# Side-chain changes in a minibinder against an Acidaminobacter cAMP-binding domain

The target was the cAMP-binding domain of CRP or a regulatory subunit of cAMP-dependent protein kinases, from Acidaminobacter.

Target sequence: MSRSEAVTSPLIQSLLHVLPEAVLTEWLHTGEARYHTFEAEALVYLAGDPCTAVDLVVEGEIAVEKLDEEGRLTRISQFGKGEVFGANLIFSGLKHFPFGVTALKPSKLLRVEPDALIKLTMQDRAVLLSLLKAISIKSFALSQGIDYLTGRSIEDKVLIYLKQNLPKGETRLKLPHSKKALAEYLDVSRTSLSRALREMKASGIIDYDRATITLLKP

Starting binder sequence: SRRYMKKVKEYGEAFAKNPEKHPAAREILRKSFNAAGYDLPEGKSLEEFVEDLKKVLEKVKEALK

Structure prediction before any mutation:
Amino acid sequence: MSRSEAVTSPLIQSLLHVLPEAVLTEWLHTGEARYHTFEAEALVYLAGDPCTAVDLVVEGEIAVEKLDEEGRLTRISQFGKGEVFGANLIFSGLKHFPFGVTALKPSKLLRVEPDALIKLTMQDRAVLLSLLKAISIKSFALSQGIDYLTGRSIEDKVLIYLKQNLPKGETRLKLPHSKKALAEYLDVSRTSLSRALREMKASGIIDYDRATITLLKP
Amino acid sequence: SRRYMKKVKEYGEAFAKNPEKHPAAREILRKSFNAAGYDLPEGKSLEEFVEDLKKVLEKVKEALK
């Protein structure tokens, strides 16, 4: 069986990469976007807080954590550099954080007014696709039973990418772009991606060459 | 657990600093502190709740030392 081209070819860059500098500058002047910084362990949102913005993680790591009435703290989801949170609450109409949101390490967020972001997506295809990617990756991971929400590693990101792009019934994916471009798509360093691929190959999870990745453990 | 208590303390401190910013958090906090063994009664005014919360926060701070 021949390899098939990935459905998401060409590469869809993260919102952090595609947001035009001129637009960001204007938003910062108008107040349609604002930066906020947080120290490690700082509270970003309290459970029940209204969700009035889409947050882009510029730097750091953000966790969503549930405090239950039985005295347990449960990690629900996690967001790293280039990832977006709050969009699901805005676009679903829920508009409140069901759980608390904490910075796991020093973090910088760009908080964007939803209407400003929506307007930009109507004018800029790359921005629209990046937002759709941000939501779609999380949805796809849940449908595949991949624990995207806990202990996210470069290995997990690679597995999500493969399952998102492999045609049904196939195990070999032709990469539509370089390993450097893949690293940028996954928001990891080139060096870290190379190490992860070597470890996954050594563990028998994948095989790969310069143009393809094959999933060996379904 | 100790991590749960630290997080509940952080929630309580954020609420006490700016209660009107967190309109849906009061009942979550009351239940969370009660689950941790610290009494925060129902039926109080917001001002009374914040006063009680501050007293509980001092107890939690001491317990976490």

Every structure and effect described here was computed, and none was measured.

## Round 1: E10Q/A36L

E10Q/A36L was predicted to strengthen binding and became the incumbent. In the binder's first helix, Glu10 had only grazed the target's Glu41 and Leu43. Gln10 hydrogen-bonded to the Glu41 backbone and packed against Leu43, plausibly because a neutral amide can donate a hydrogen bond and avoids repulsion from an acidic neighbor. Position 36, in the second helix, had no stable target contact before or after, although the pairing left its contribution unresolved.

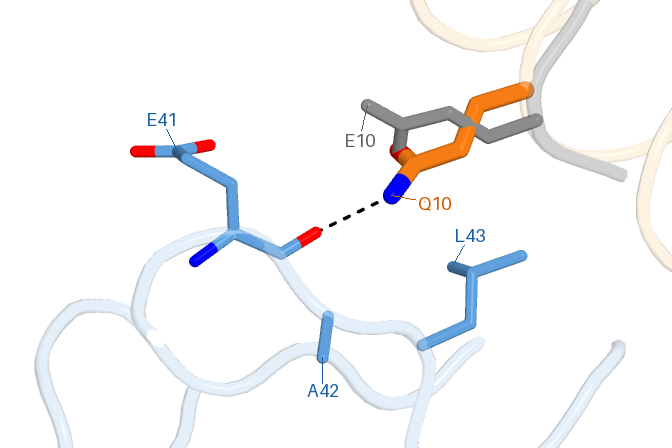
E10Q beside the target's Glu41, Ala42 and Leu43, with the old side chain in gray, the new one in orange and target residues in blue. In every panel, a dashed line is a polar contact in that particular model; some don't hold up in repeat predictions, and the text doesn't count them.

## Round 2: K7E/K21S/S32Q

A large weakening of binding was predicted for K7E/K21S/S32Q, and the variant could not be placed reliably on the target. The binder's first-helix Lys7 had formed a salt bridge with the target's Glu65, hydrogen-bonded to Thr102 and packed against Leu67 and Leu73. The binder's Lys21 and Ser32 had been marginal contacts. Placing a negative charge near Glu65 was the likeliest cause, though it was not tested alone.

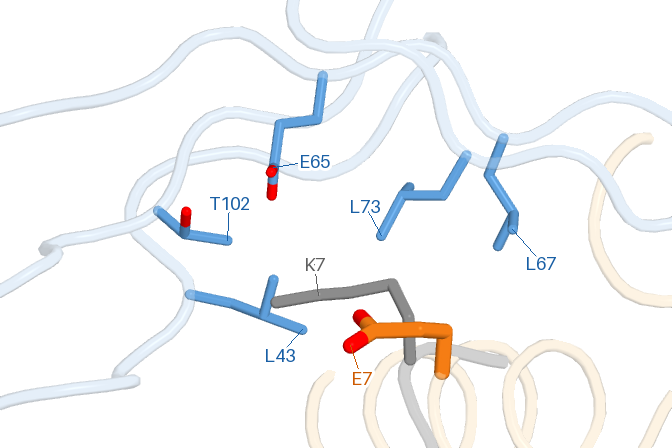
K7E with the target's Glu65, Leu67, Leu73 and Thr102.

## Round 3: Y4W/Q10M

Y4W/Q10M was predicted to weaken binding greatly, leaving no dependable binding mode. Tyr4, early in the binder's first helix, had rested against the target's Leu67, Gly71, Arg72 and Leu73 and hydrogen-bonded to the Asp68 backbone. Tryptophan is larger and lacks that hydroxyl, while methionine cannot reproduce the bond from the binder's Gln10 to the target's Glu41. Either change could have been responsible.

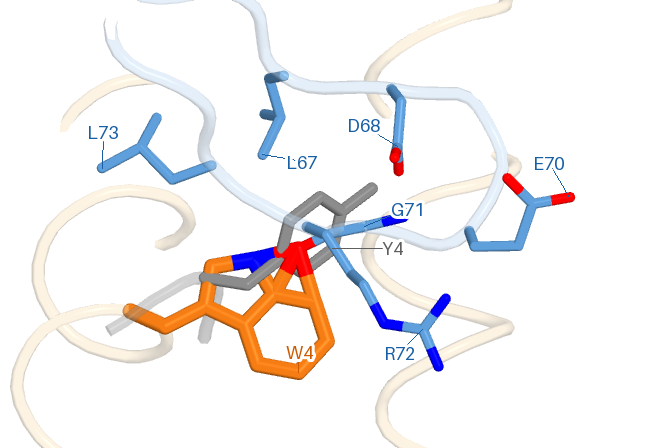
Y4W with the target's Leu67, Asp68, Gly71, Arg72 and Leu73.

## Round 4: S1D/R3K/A14P

With S1D/R3K/A14P, predicted binding was much weaker. The binder's Arg3 had paired with the target's Glu65 and packed against Leu73, but Lys3 held no lasting contact, and neither did Asp1. Binder position 14 shifted from the target's Leu46 to Leu43, and the hydrogen bond from the binder's Lys7 to the target's Thr102 disappeared. Proline may have distorted the first helix, but its effect could not be separated from the others.

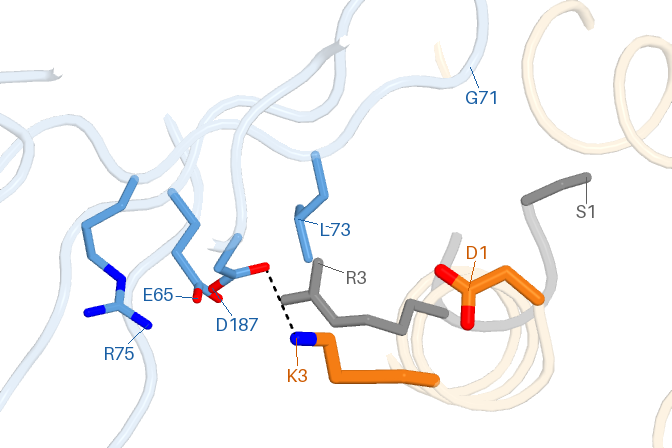
R3K and S1D near the target's Glu65, Gly71, Leu73 and Arg75.

## Round 5: A14V

A14V left predicted binding essentially unchanged and was not kept. Like alanine, the binder's Val14 packed against the target's Leu46, so its extra methyl groups found no new partner. The salt bridge between the binder's Lys7 and the target's Glu65 was lost without an evident net cost.

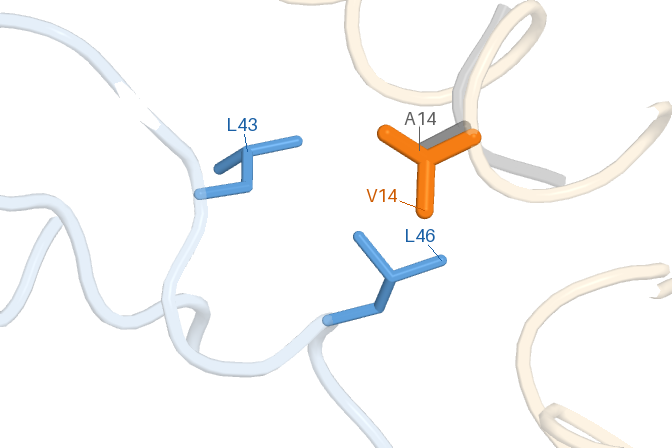
A14V beside the target's Leu43 and Leu46.

## Round 6: S1T/R3Y

S1T/R3Y was predicted to weaken binding sharply, and its position on the target was uncertain. The binder's terminal Ser1 had merely brushed the target's Gly71, which made position 3 the stronger suspect. Tyrosine there would relieve the like-charge approach to the target's Arg75 but could not form a salt bridge with Glu65.

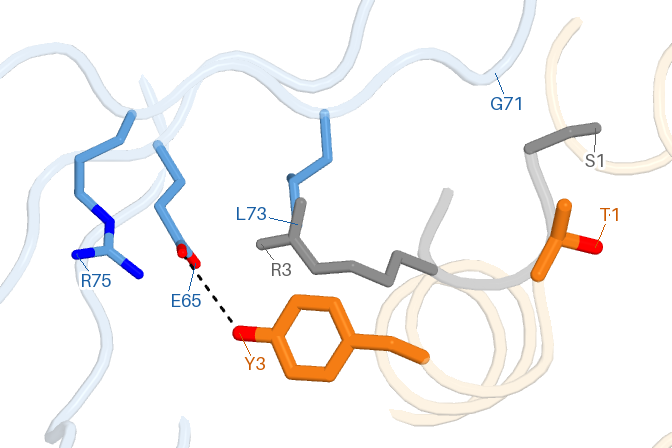
R3Y and S1T near the target's Glu65, Gly71, Leu73 and Arg75.

## Round 7: Y11Q

The single change Y11Q was predicted to weaken binding. From the middle of the binder's first helix, Tyr11 had reached the target's Leu43, Leu46, Leu67 and Gly100, whereas Gln11 touched only Leu43. In this background, the smaller polar side chain apparently left uncovered a hydrophobic patch that the ring had spanned.

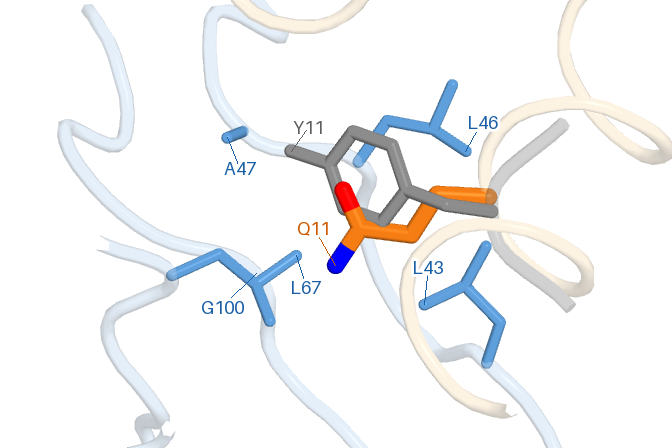
Y11Q with the target's Leu43, Leu46, Leu67 and Gly100.

## Round 8: R3F/Y11L/S32Y

Binding was also predicted to weaken with R3F/Y11L/S32Y. The binder's Phe3 kept the contact with the target's Leu73 but lost the Glu65 salt bridge, and its Leu11 reached only the target's Leu43. Tyr32, in the binder's second helix, packed against the target's Leu67 and hydrogen-bonded to its backbone. Meanwhile, the binder's Val8 lost contact with Leu67, and its Tyr4 lost the bond to the target's Asp68. The gains apparently did not offset the losses along the first helix.

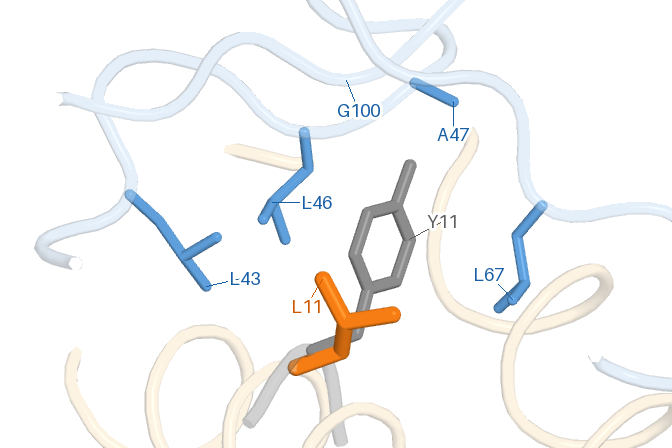
Y11L with the target's Leu43, Leu46, Leu67 and Gly100.

## Round 9: A35V

A35V was predicted to strengthen binding and was carried forward. In the binder's second helix, both alanine and valine packed against the target's loop residue Glu69. Valine may have covered more of that glutamate's aliphatic portion. However, the binder's Lys31 stopped packing against Glu69 and its Tyr4 left the target's Leu73, so the contacts did not clearly explain the gain.

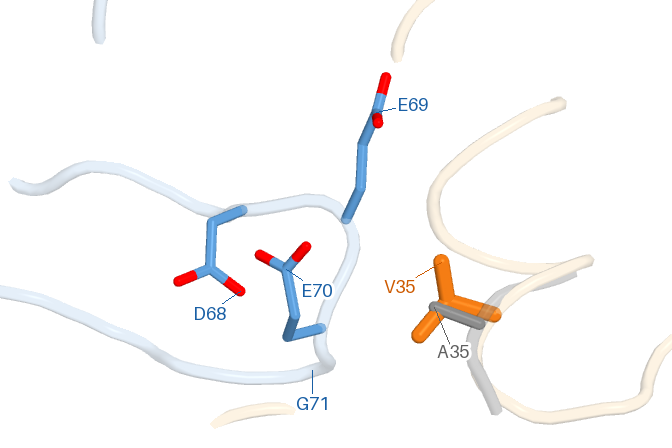
A35V beside the target's Asp68, Glu69, Glu70 and Gly71.

## Round 10: Y11Q/A14V/A24G

Y11Q/A14V/A24G was predicted to strengthen binding and replaced the incumbent. The binder's Gln11 gave up tyrosine's contact with the target's Leu67 and its hydrogen bond to the Gly100 backbone. However, Gln11 and Val14 now both packed against the target's Leu43 and Leu46, and the binder's Phe15 joined them at Leu46. In the binder's loop, Ala24 had packed against the target's Gly48, which Gly24 only skimmed.

Individually, and before A35V, Y11Q had been unfavorable and A14V neutral. Smaller residues at positions 11 and 24 may together have let the binder settle differently around the two leucines, but no single change could be credited.

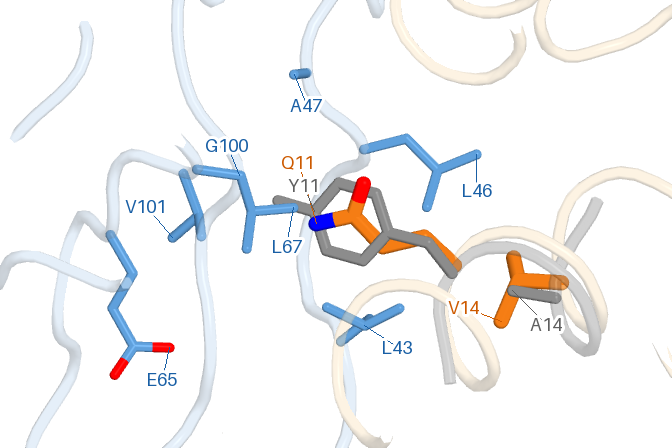
Y11Q and A14V with the target's Leu43, Leu46, Leu67 and Gly100.

## Round 11: R3W/Y4V/H22L

R3W/Y4V/H22L was predicted to weaken binding severely, and no credible complex emerged. Tryptophan replaced the binder's Arg3 beside the target's Leu73. Valine lacked the reach and hydroxyl with which the binder's Tyr4 had bonded to the target's Asp68. In the binder's loop, His22 had packed against the target's Leu46 and hydrogen-bonded to Asp49, a bond leucine cannot make. These effects could not be separated.

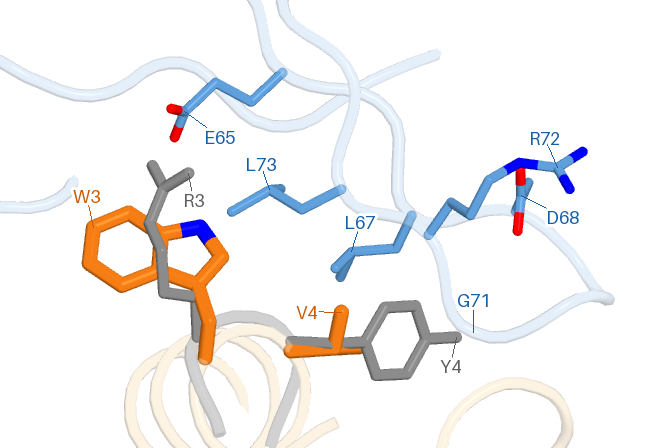
Y4V and R3W laid onto the earlier design's pose, near the target's Leu67, Asp68, Gly71, Arg72 and Leu73.

## Round 12: P23A

No appreciable change in binding was predicted for P23A, and the incumbent stayed. Neither proline nor alanine at this binder loop position held a stable target contact, and the loop seemed to tolerate losing proline's rigidity.

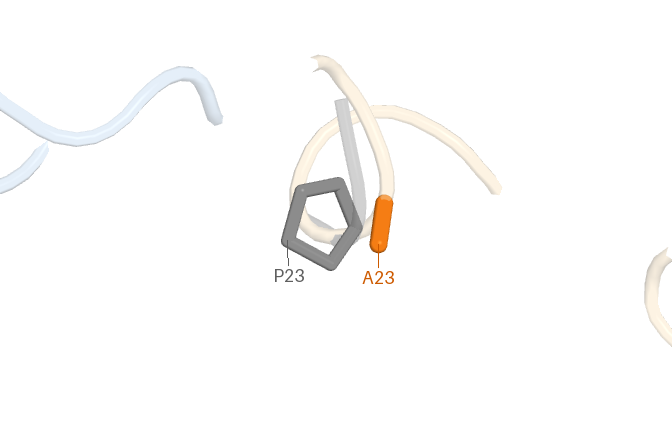
P23A, with no target residue close enough to be drawn.

## Round 13: H22Q

On its own, H22Q was predicted to weaken binding greatly, with no reliable placement of the binder. Glutamine can donate hydrogen bonds, but it is more flexible than histidine and has no ring. The result suggested that the binder's His22 mattered for its shape, which let it pack against the target's Leu46 while bonding to Asp49.

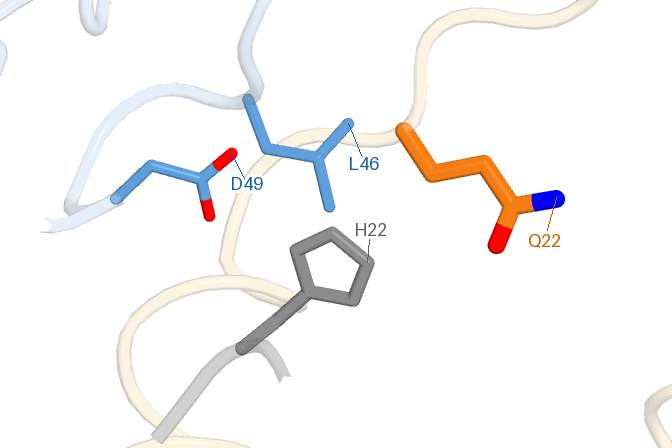
H22Q laid onto the earlier design's pose, beside the target's Leu46 and Asp49.

## Round 14: I28M

Predicted binding stayed about the same with I28M, which was not adopted. In the binder's second helix, Met28 packed against the target's Ala47 as isoleucine had, suggesting that either hydrophobic shape would serve. Added contacts from the binder's Lys7 and Pro23 to the target's Leu73 and Pro50, respectively, brought no clear benefit.

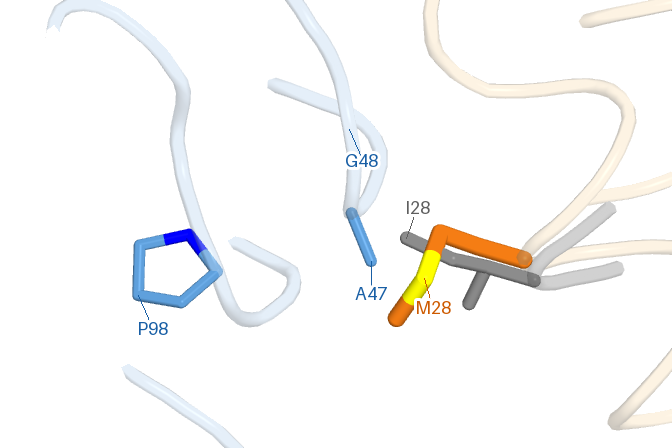
I28M with the target's Ala47, Gly48 and Pro98.

## Round 15: A25Y

For A25Y, the prediction was a large weakening of binding, and the variant had no well-defined position on the target. Ala25, at the start of the binder's second helix, had sat directly against the target's Leu46. An aromatic ring probably could not fit in the space occupied by its methyl group.

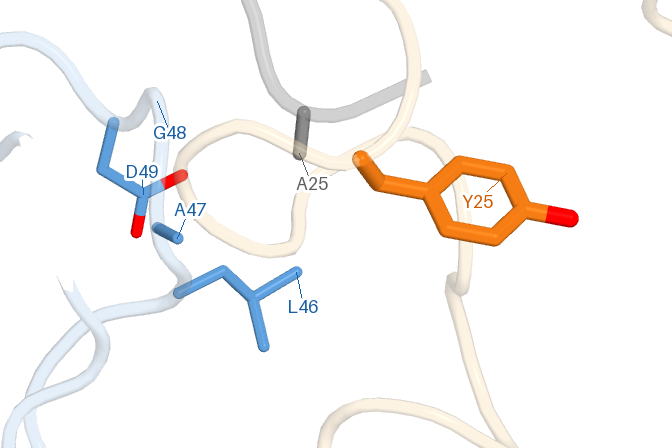
A25Y laid onto the earlier design's pose, near the target's Leu46, Ala47, Gly48 and Asp49.

## Round 16: A25I

A25I was predicted to weaken binding, though less than tyrosine had. The binder's Ile25 packed against the target's Leu46 and also reached Ala47, but the binder's Phe15 lost its contact with Leu46. Both changes at position 25 were consistent with a tight space in which extra bulk disturbs neighboring packing.

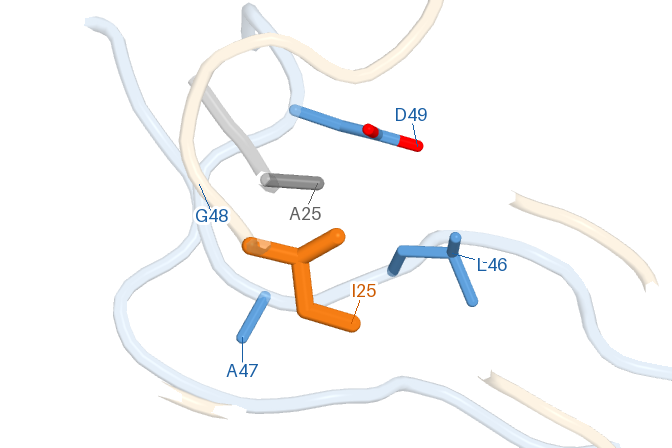
A25I with the target's Leu46, Ala47, Gly48 and Asp49.

## Round 17: Q10F/H22Y

Q10F/H22Y was predicted to weaken binding substantially and gave no trustworthy arrangement of the complex. Phenylalanine could not replace the hydrogen bond from the binder's Gln10 to the target's Glu41 backbone. Tyrosine kept a ring at binder position 22, but its hydroxyl extends farther than histidine's nitrogens and may have been misplaced for the target's Asp49. Neither change was isolated.

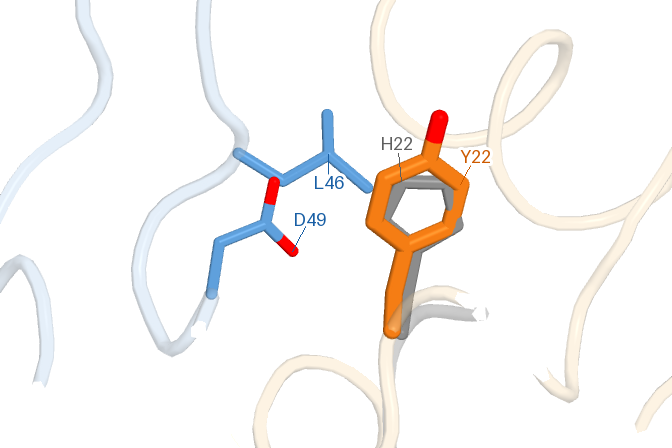
H22Y laid onto the earlier design's pose, beside the target's Leu46 and Asp49.

## Round 18: V14Y/H22K

Much weaker binding was predicted for V14Y/H22K, whose placement on the target was unresolved. Tyrosine may have crowded the target's Leu43 and Leu46, where the binder's Val14 had fitted. Lysine at binder position 22 could in principle pair with the target's Asp49, but it lacks histidine's compact ring. Either change could have accounted for the result.

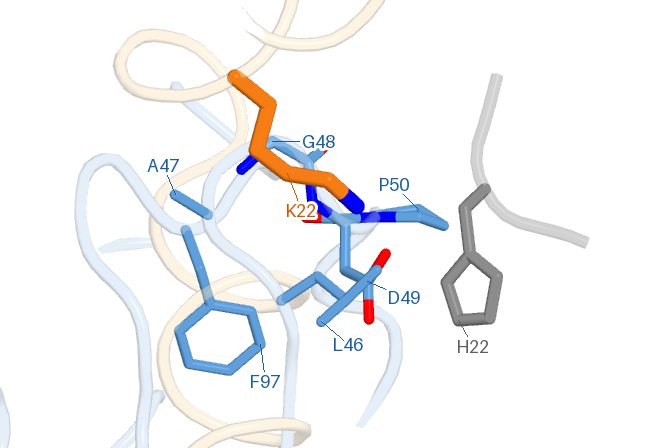
H22K laid onto the earlier design's pose, near the target's Leu46, Gly48, Asp49 and Pro50.

## The resulting design

The best design was the incumbent from round 10, carrying E10Q/Y11Q/A14V/A24G/A35V/A36L. It was predicted to bind much more strongly than the starting design, and its interface was modelled with confidence.

Final binder sequence: SRRYMKKVKQQGEVFAKNPEKHPGAREILRKSFNVLGYDLPEGKSLEEFVEDLKKVLEKVKEALK

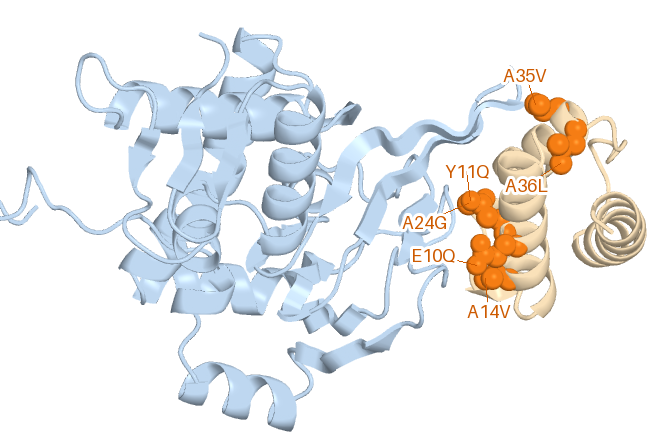
The whole final complex, with the target in pale blue, the binder in pale orange and side chains that differ from the start as orange spheres.

## What the predictions favored against this target

The predictions favored close packing around the target's Leu43 and Leu46, supplied by the binder's Gln11, Val14, Phe15, His22 and Ala25. The clearest preferences were for histidine at position 22, which also bonded to the target's Asp49, and for a small side chain at position 25. Glutamine at position 11 was favorable only in combination. At the edge of this patch, the binder's neutral Gln10 suited the target's Glu41 backbone.

On the target's strands, the favored design used Tyr4 to pack against Leu67 and bond to the Asp68 backbone, with the binder's small hydrophobic Val8 alongside. Its Lys7 engaged the target's Glu65 and Thr102, and its Arg3 lay against the target's Leu73. Every variant altering position 3, 4 or 7 fared worse, although each carried other changes too. In the second helix, valine was preferred to alanine at position 35, against the target's Glu69, while isoleucine and methionine served similarly at position 28, against the target's Ala47.

The predictions argued against replacing the binder's His22, enlarging its Ala25 or removing its Tyr11 without accompanying changes. More tentatively, they disfavored an acidic residue facing the target's Glu65, proline or a large ring at binder position 14, and hydrophobic replacements for the hydrogen-bonding Gln10.